Student: The target is a bacterial antibiotic biosynthesis monooxygenase.

Target sequence: MTGRRPVLAGLALAMLGGPAFAKEIGRVEELFPTYGLIGKMKAKPGMGPALVKILTAGAGEMPGCMAYLVAHEAKDPDAIWITELWDSKESHAASLKLPSVQEAIAKGRPMIAGFELSVETVPVIDTARN

Starting nanobody sequence: QWQLVESGGGLVQAGGSLRLSCTASGFTFSDVDMGWYRQTAGNEREWVAFINSDGSTNYADSVKGRFTISRDNAKNTVYLQMNSLKPEDTAVYYCAAFREGWFSKDHWGQGTPVTVSS

Tutor: All structures and outcomes here come from computational prediction, and none is measured in an assay.

Student: Numbering each chain sequentially, the first design changes the binder's F to W at position 98 and S to E at position 104. Is it expected to keep, gain or lose binding?

Tutor: It is likely to gain binding. The starting nanobody has no reliable placement on the target. With these changes in its CDR3 loop, W98 rests against target I105 and R109, and E104 makes a backbone hydrogen bond to R109. The larger ring may offer more packing surface, though either change could be responsible. Both are carried forward.

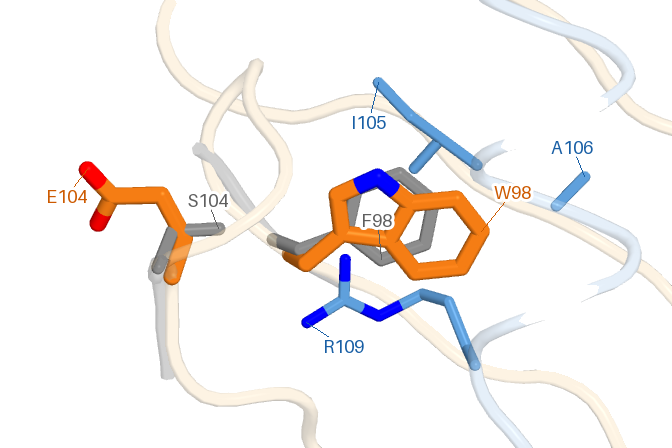
F to W at position 98 and S to E at position 104, with old side chains gray, new ones orange, and target I105, A106 and R109 blue. Each close-up shows one of several predicted models, with close polar atoms joined by dashes; the text goes by what most predictions agree on, which may be fewer bonds.

Student: Would you keep or drop E to L at position 100 with W to F at position 102?

Tutor: Drop it; predicted binding suffers greatly. In the best design so far, binder E100 lies against target L96 and forms a salt bridge with K97, while binder W102 covers target L55, A104, I105, G108 and I112. Removing the charge and shrinking the ring together leave no convincing complex.

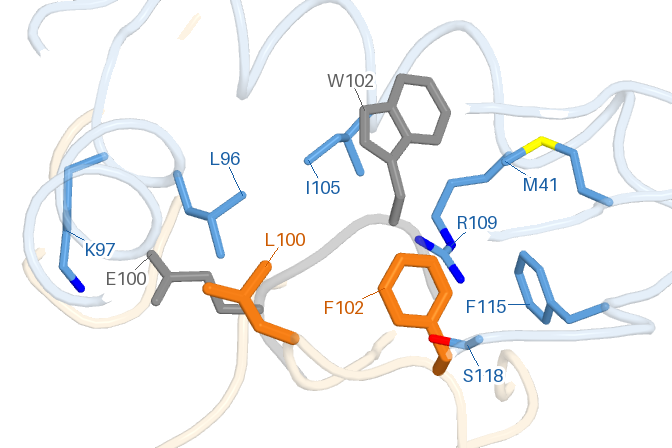
E to L at position 100 and W to F at position 102, overlaid on the earlier pose near target M41, L96, K97 and I105.

Student: Rate G to I at position 101 with D to Y at position 106 as positive, negative or null for affinity.

Tutor: Strongly negative, most likely. Both CDR3 residues hold target R109, G101 through a backbone hydrogen bond and D106 through a salt bridge. The new design has no dependable pose. Isoleucine may crowd the loop, and tyrosine gives up the charge.

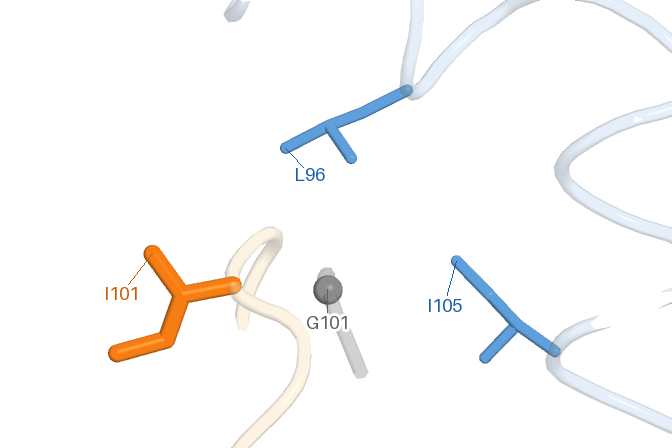
G to I at position 101, with target L96 and I105.

Student: Would N to H at position 52 with D to G at position 106 be a gain or a loss?

Tutor: A large predicted loss. N52, in the binder's CDR2, only grazes target K97 and Q102, while binder D106 pairs with target R109. With both replaced, the nanobody's placement becomes uncertain, and neither change can be blamed alone.

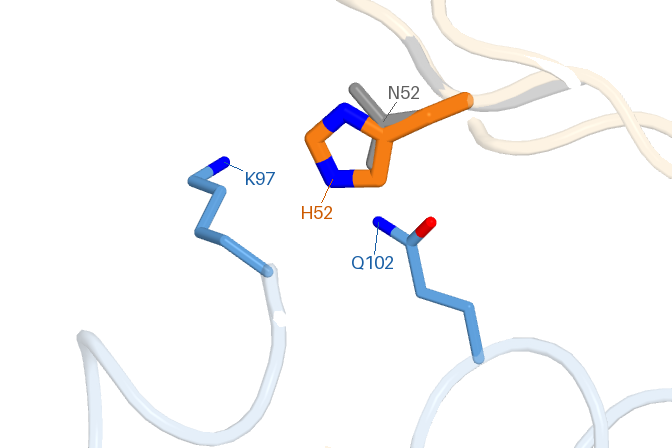
N to H at position 52, overlaid on the earlier pose near target K97 and Q102.

Student: What is expected of E to N at position 100 with W to F at position 102?

Tutor: It is likely to lose much of its binding, and no trustworthy pose emerges. Asparagine is polar but cannot replace the salt bridge to target K97. Phenylalanine at binder position 102 is again a suspect, but again it does not come alone.

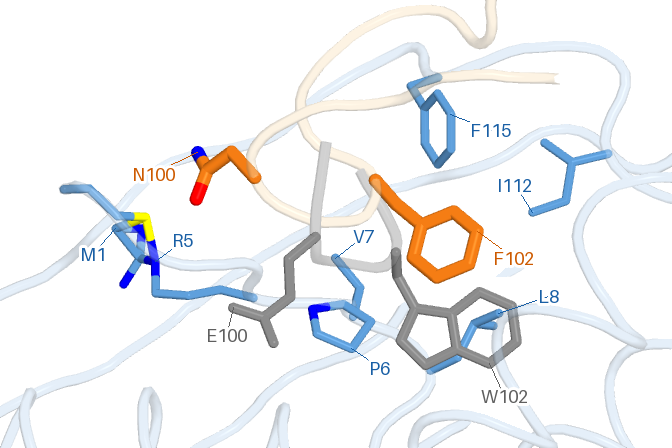
E to N at position 100 and W to F at position 102, with target residues including P6, V7, I112 and F115.

Student: Would you keep or drop E to S at position 100 with W to I at position 102?

Tutor: Keep it; predicted binding improves, making this the best design so far. Binder S100 still touches target L96, although the salt bridge to K97 is gone. Binder I102 retains target L55, I105 and I112, gives up A104 and G108, and reaches M41. That salt bridge therefore seems dispensable, and a branched aliphatic side chain may suit this hydrophobic patch.

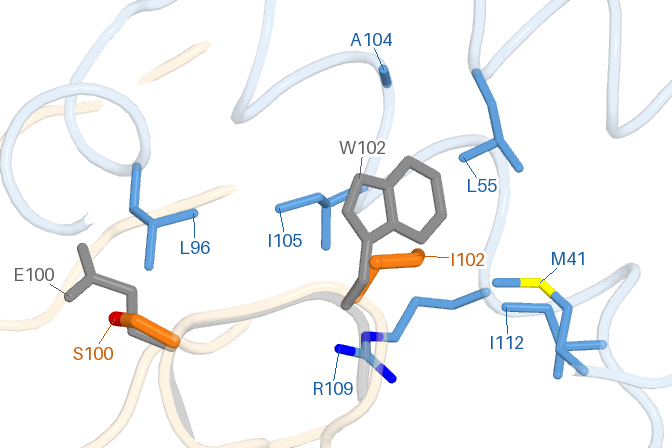
E to S at position 100 and W to I at position 102, with target M41, L55, L96, I105 and I112.

Student: How would you rate F to S at position 50 with I to V at position 102?

Tutor: Very negative for affinity, most likely. F50 in the binder's CDR2 leans on target Q102 and A106, and binder I102 sits in the hydrophobic patch. Trimming both leaves no credible pose, perhaps because too much nonpolar surface disappears at once.

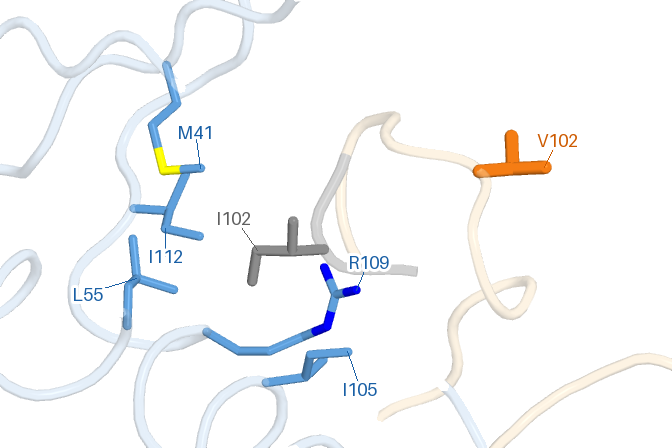
I to V at position 102, overlaid on the earlier pose near target M41, L55, I105 and I112.

Student: Is N to D at position 52 a gain or a loss?

Tutor: A predicted gain, and it joins the best design so far. Binder N52 simply rests against target Q102, whereas D52 hydrogen bonds to it and forms a salt bridge with target K97. Binder S53 also gains a hydrogen bond to K97, while binder D106 loses its salt bridge to target R109. Aspartate adds negative charge with little change in size, which probably suits the nearby lysine.

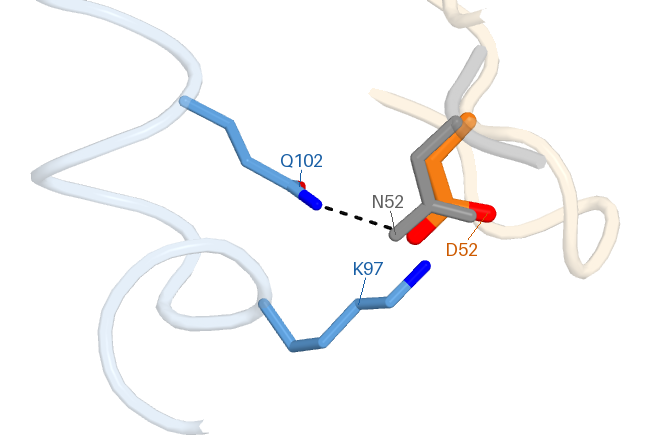
N to D at position 52, with target K97 and Q102.

Student: Should D to G at position 54 with S to R at position 100 keep, gain or lose binding?

Tutor: It is likely to lose binding. Glycine removes binder D54's salt bridge to target K97. Where binder S100 brushes target L96, R100 lies against L96 and K97, bringing positive charges together. Binder D52 and S53 also lose their bonds to K97, so both changes plausibly unsettle that site.

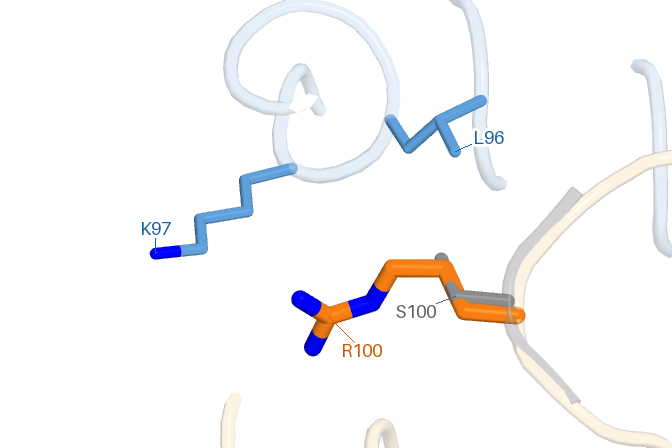
S to R at position 100, with target L96 and K97.

Student: Would you keep or drop S to Y at position 53 with W to D at position 98?

Tutor: Drop it; modelled binding falls sharply, with no reliable complex. Binder S53 hydrogen bonds to target K97, and binder W98 covers target A106 and R109. Tyrosine may be too bulky for the first role, and aspartate too small and polar for the second.

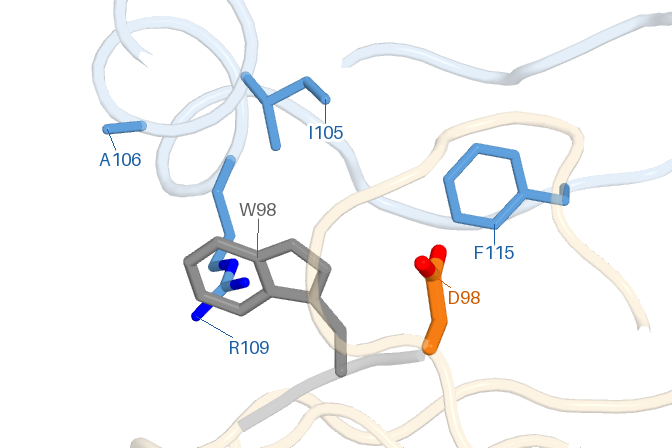
W to D at position 98, with target I105, A106, R109 and F115.

Student: Rate F to N at position 50 with F to M at position 103 for affinity.

Tutor: Strongly negative, most likely. Binder F103 nestles against target strand residues G39, K40, M41, I82, F115 and S118. M103 keeps F115 and S118 but otherwise meets target P6, V7 and L8. Binder position 50 trades target Q102 for A106, and binder G101 and I102 lose their holds on target R109, L55 and I105. The ring at position 103 may help seat the whole loop.

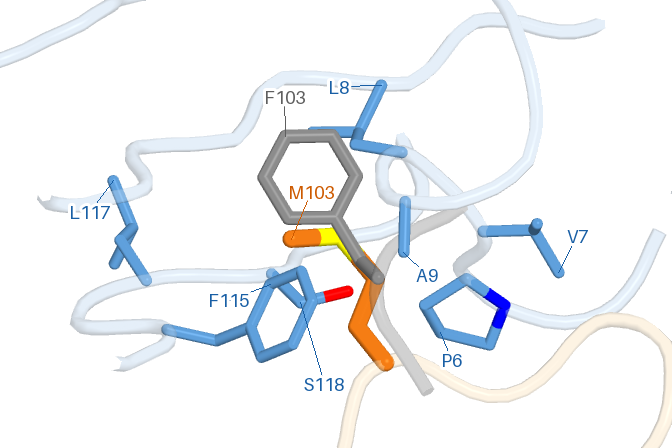
F to M at position 103, with target P6, V7, L8, F115 and S118.

Student: Would N to S at position 58 with G to H at position 101 be a gain or a loss?

Tutor: A large computed loss. Binder position 58 only skims the target before and after. H101 grazes target L96 but lacks glycine's backbone hydrogen bond to target R109. Binder E44 also loses its salt bridge to target K44, and binder F103 leaves target K40. Histidine may distort the loop, though its effect is not isolated.

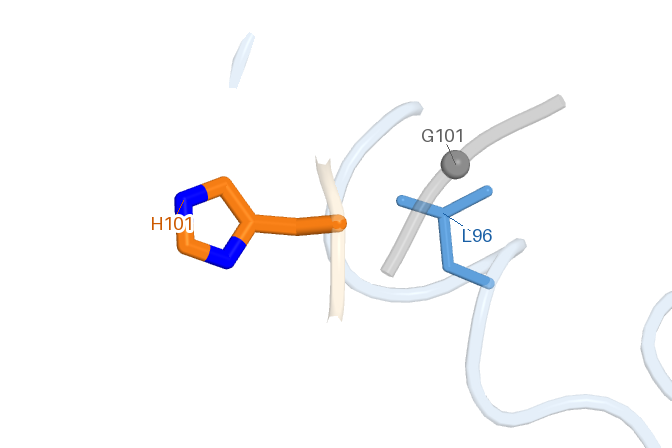
G to H at position 101, with target L96.

Student: What is expected of F to S at position 50 with I to M at position 102?

Tutor: It is likely to lose binding. Binder M102 keeps isoleucine's contacts with target L55 and I105 and adds M41. Binder S50, however, gives up the ring's contact with target Q102 and scarcely reaches A106. The missing ring seems the likelier cause, despite new bonds from binder N58 to target Q102 and binder D106 to target R109.

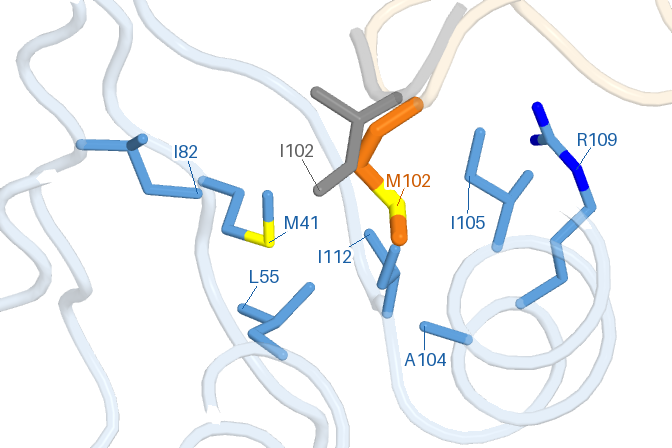
I to M at position 102, with target M41, L55, I82 and I105.

Student: Would you keep or drop S to E at position 100 with D to E at position 106?

Tutor: Either way; predicted binding hardly shifts, and the best design so far stands. Both positions keep their target neighbors, L96 and R109, while E100 adds a salt bridge to target K97 and E106 adds one to R109. These contacts don't explain the flat result, although exposed salt bridges often contribute little.

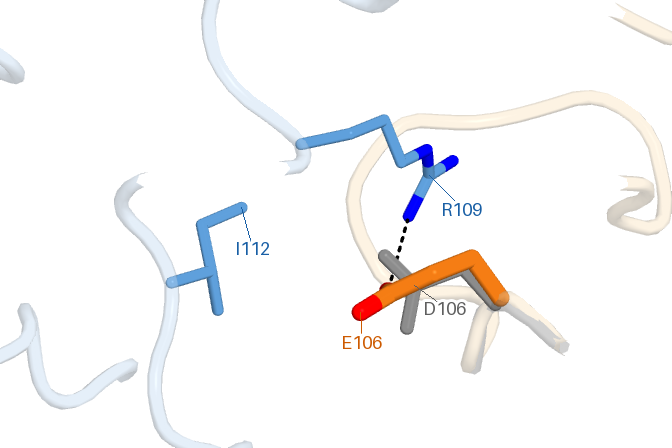
D to E at position 106, with target R109 and I112.

Student: How would you rate D to W at position 52 with F to W at position 103?

Tutor: Very negative for affinity, most likely, and the nanobody finds no clear placement. Tryptophan cannot reproduce binder D52's salt bridge with target K97, and it may be too large for binder F103's place against the strands.

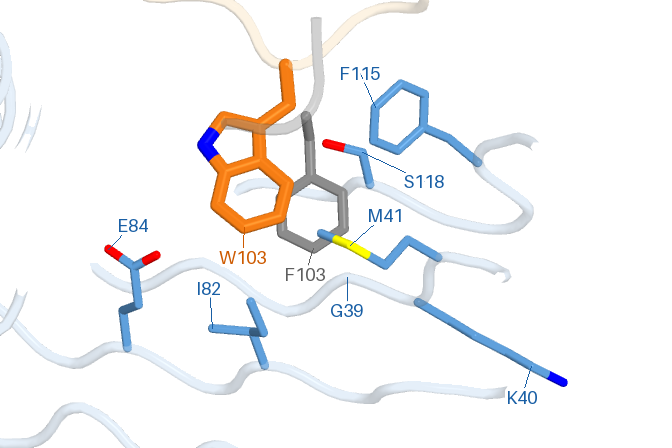
F to W at position 103, overlaid on the earlier pose near target G39, K40, M41, I82 and F115.

Student: Is D to L at position 52 with D to G at position 54 a gain or a loss?

Tutor: A large predicted loss. Both salt bridges to target K97 vanish, as does binder S53's hydrogen bond. L52 merely rests on target Q102, and G54 makes no lasting contact. The lysine appears to need its polar partners.

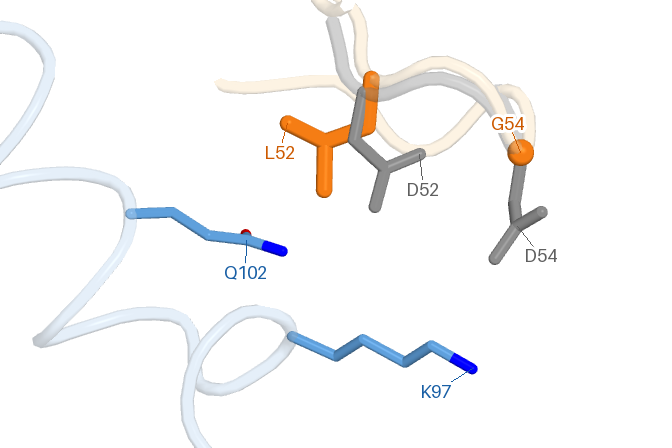
D to L at position 52 and D to G at position 54, with target K97 and Q102.

Student: Should F to I at position 103 keep, gain or lose binding?

Tutor: It is likely to lose a great deal. Binder I103 retains only target F115 from the ring's contacts and picks up M15. The pose shifts, separating binder W98, G101 and I102 from target A106, R109 and L55, respectively. This single change suggests that hydrophobicity is not enough here, and that the ring's shape matters.

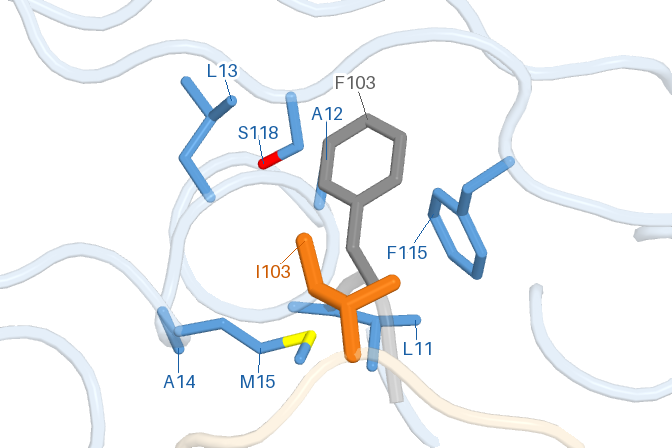
F to I at position 103, with the old binder overlaid on the new pose near target M15, F115 and S118.

Student: Would you keep or drop G to E at position 101?

Tutor: Drop it; predicted binding suffers. Binder E101 preserves the backbone hydrogen bond to target R109 and adds a hydrogen bond to target H92, but its carboxylate approaches target E84. Repulsion probably outweighs the new bond.

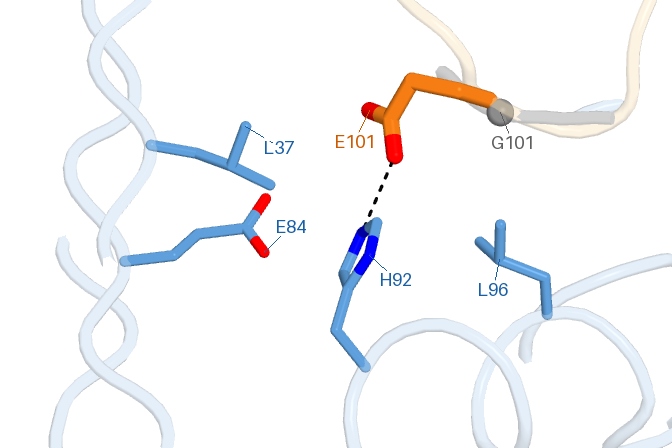
G to E at position 101, with target L37, E84, H92 and L96.

Student: Which design is best overall?

Tutor: The one combining N to D at position 52, F to W at position 98, E to S at position 100, W to I at position 102 and S to E at position 104. It has a confidently modelled interface and is predicted to bind far better than the start.

Final sequence: QWQLVESGGGLVQAGGSLRLSCTASGFTFSDVDMGWYRQTAGNEREWVAFIDSDGSTNYADSVKGRFTISRDNAKNTVYLQMNSLKPEDTAVYYCAAWRSGIFEKDHWGQGTPVTVSS

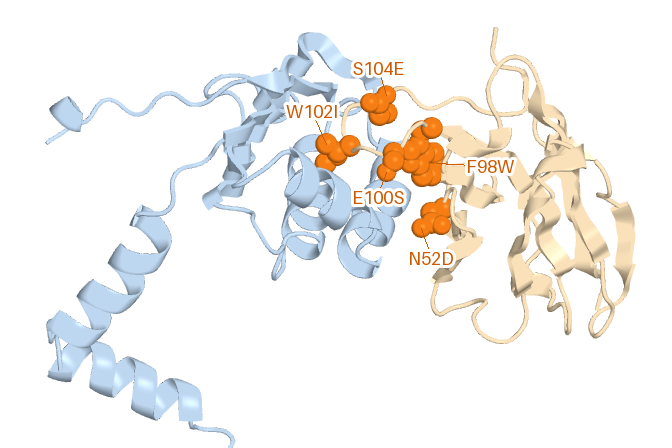
The whole final complex, with the target pale blue, the binder pale orange and side chains that differ from the start as orange spheres.

Student: What does this target want from a binder?

Tutor: In CDR3, the predictions favor phenylalanine at position 103 against the target's strands, isoleucine at 102 against target L55 and I105, and tryptophan at 98 over target A106 and R109. Binder G101 and E104 hold R109 through backbone hydrogen bonds. In CDR2, they favor D52, S53 and D54 around target K97, with an aromatic ring at position 50. The binder's framework residues Y37, E44, R45 and W47 also make contact, but are untested.

The predictions disfavor stripping the acids from CDR2, adding a large side chain at binder position 101, replacing binder F103, or placing like charges near target K97 or E84. Extra salt bridges do not guarantee a predicted gain. The evidence is clearest at binder positions 52, 101 and 103, where single changes isolate the effect.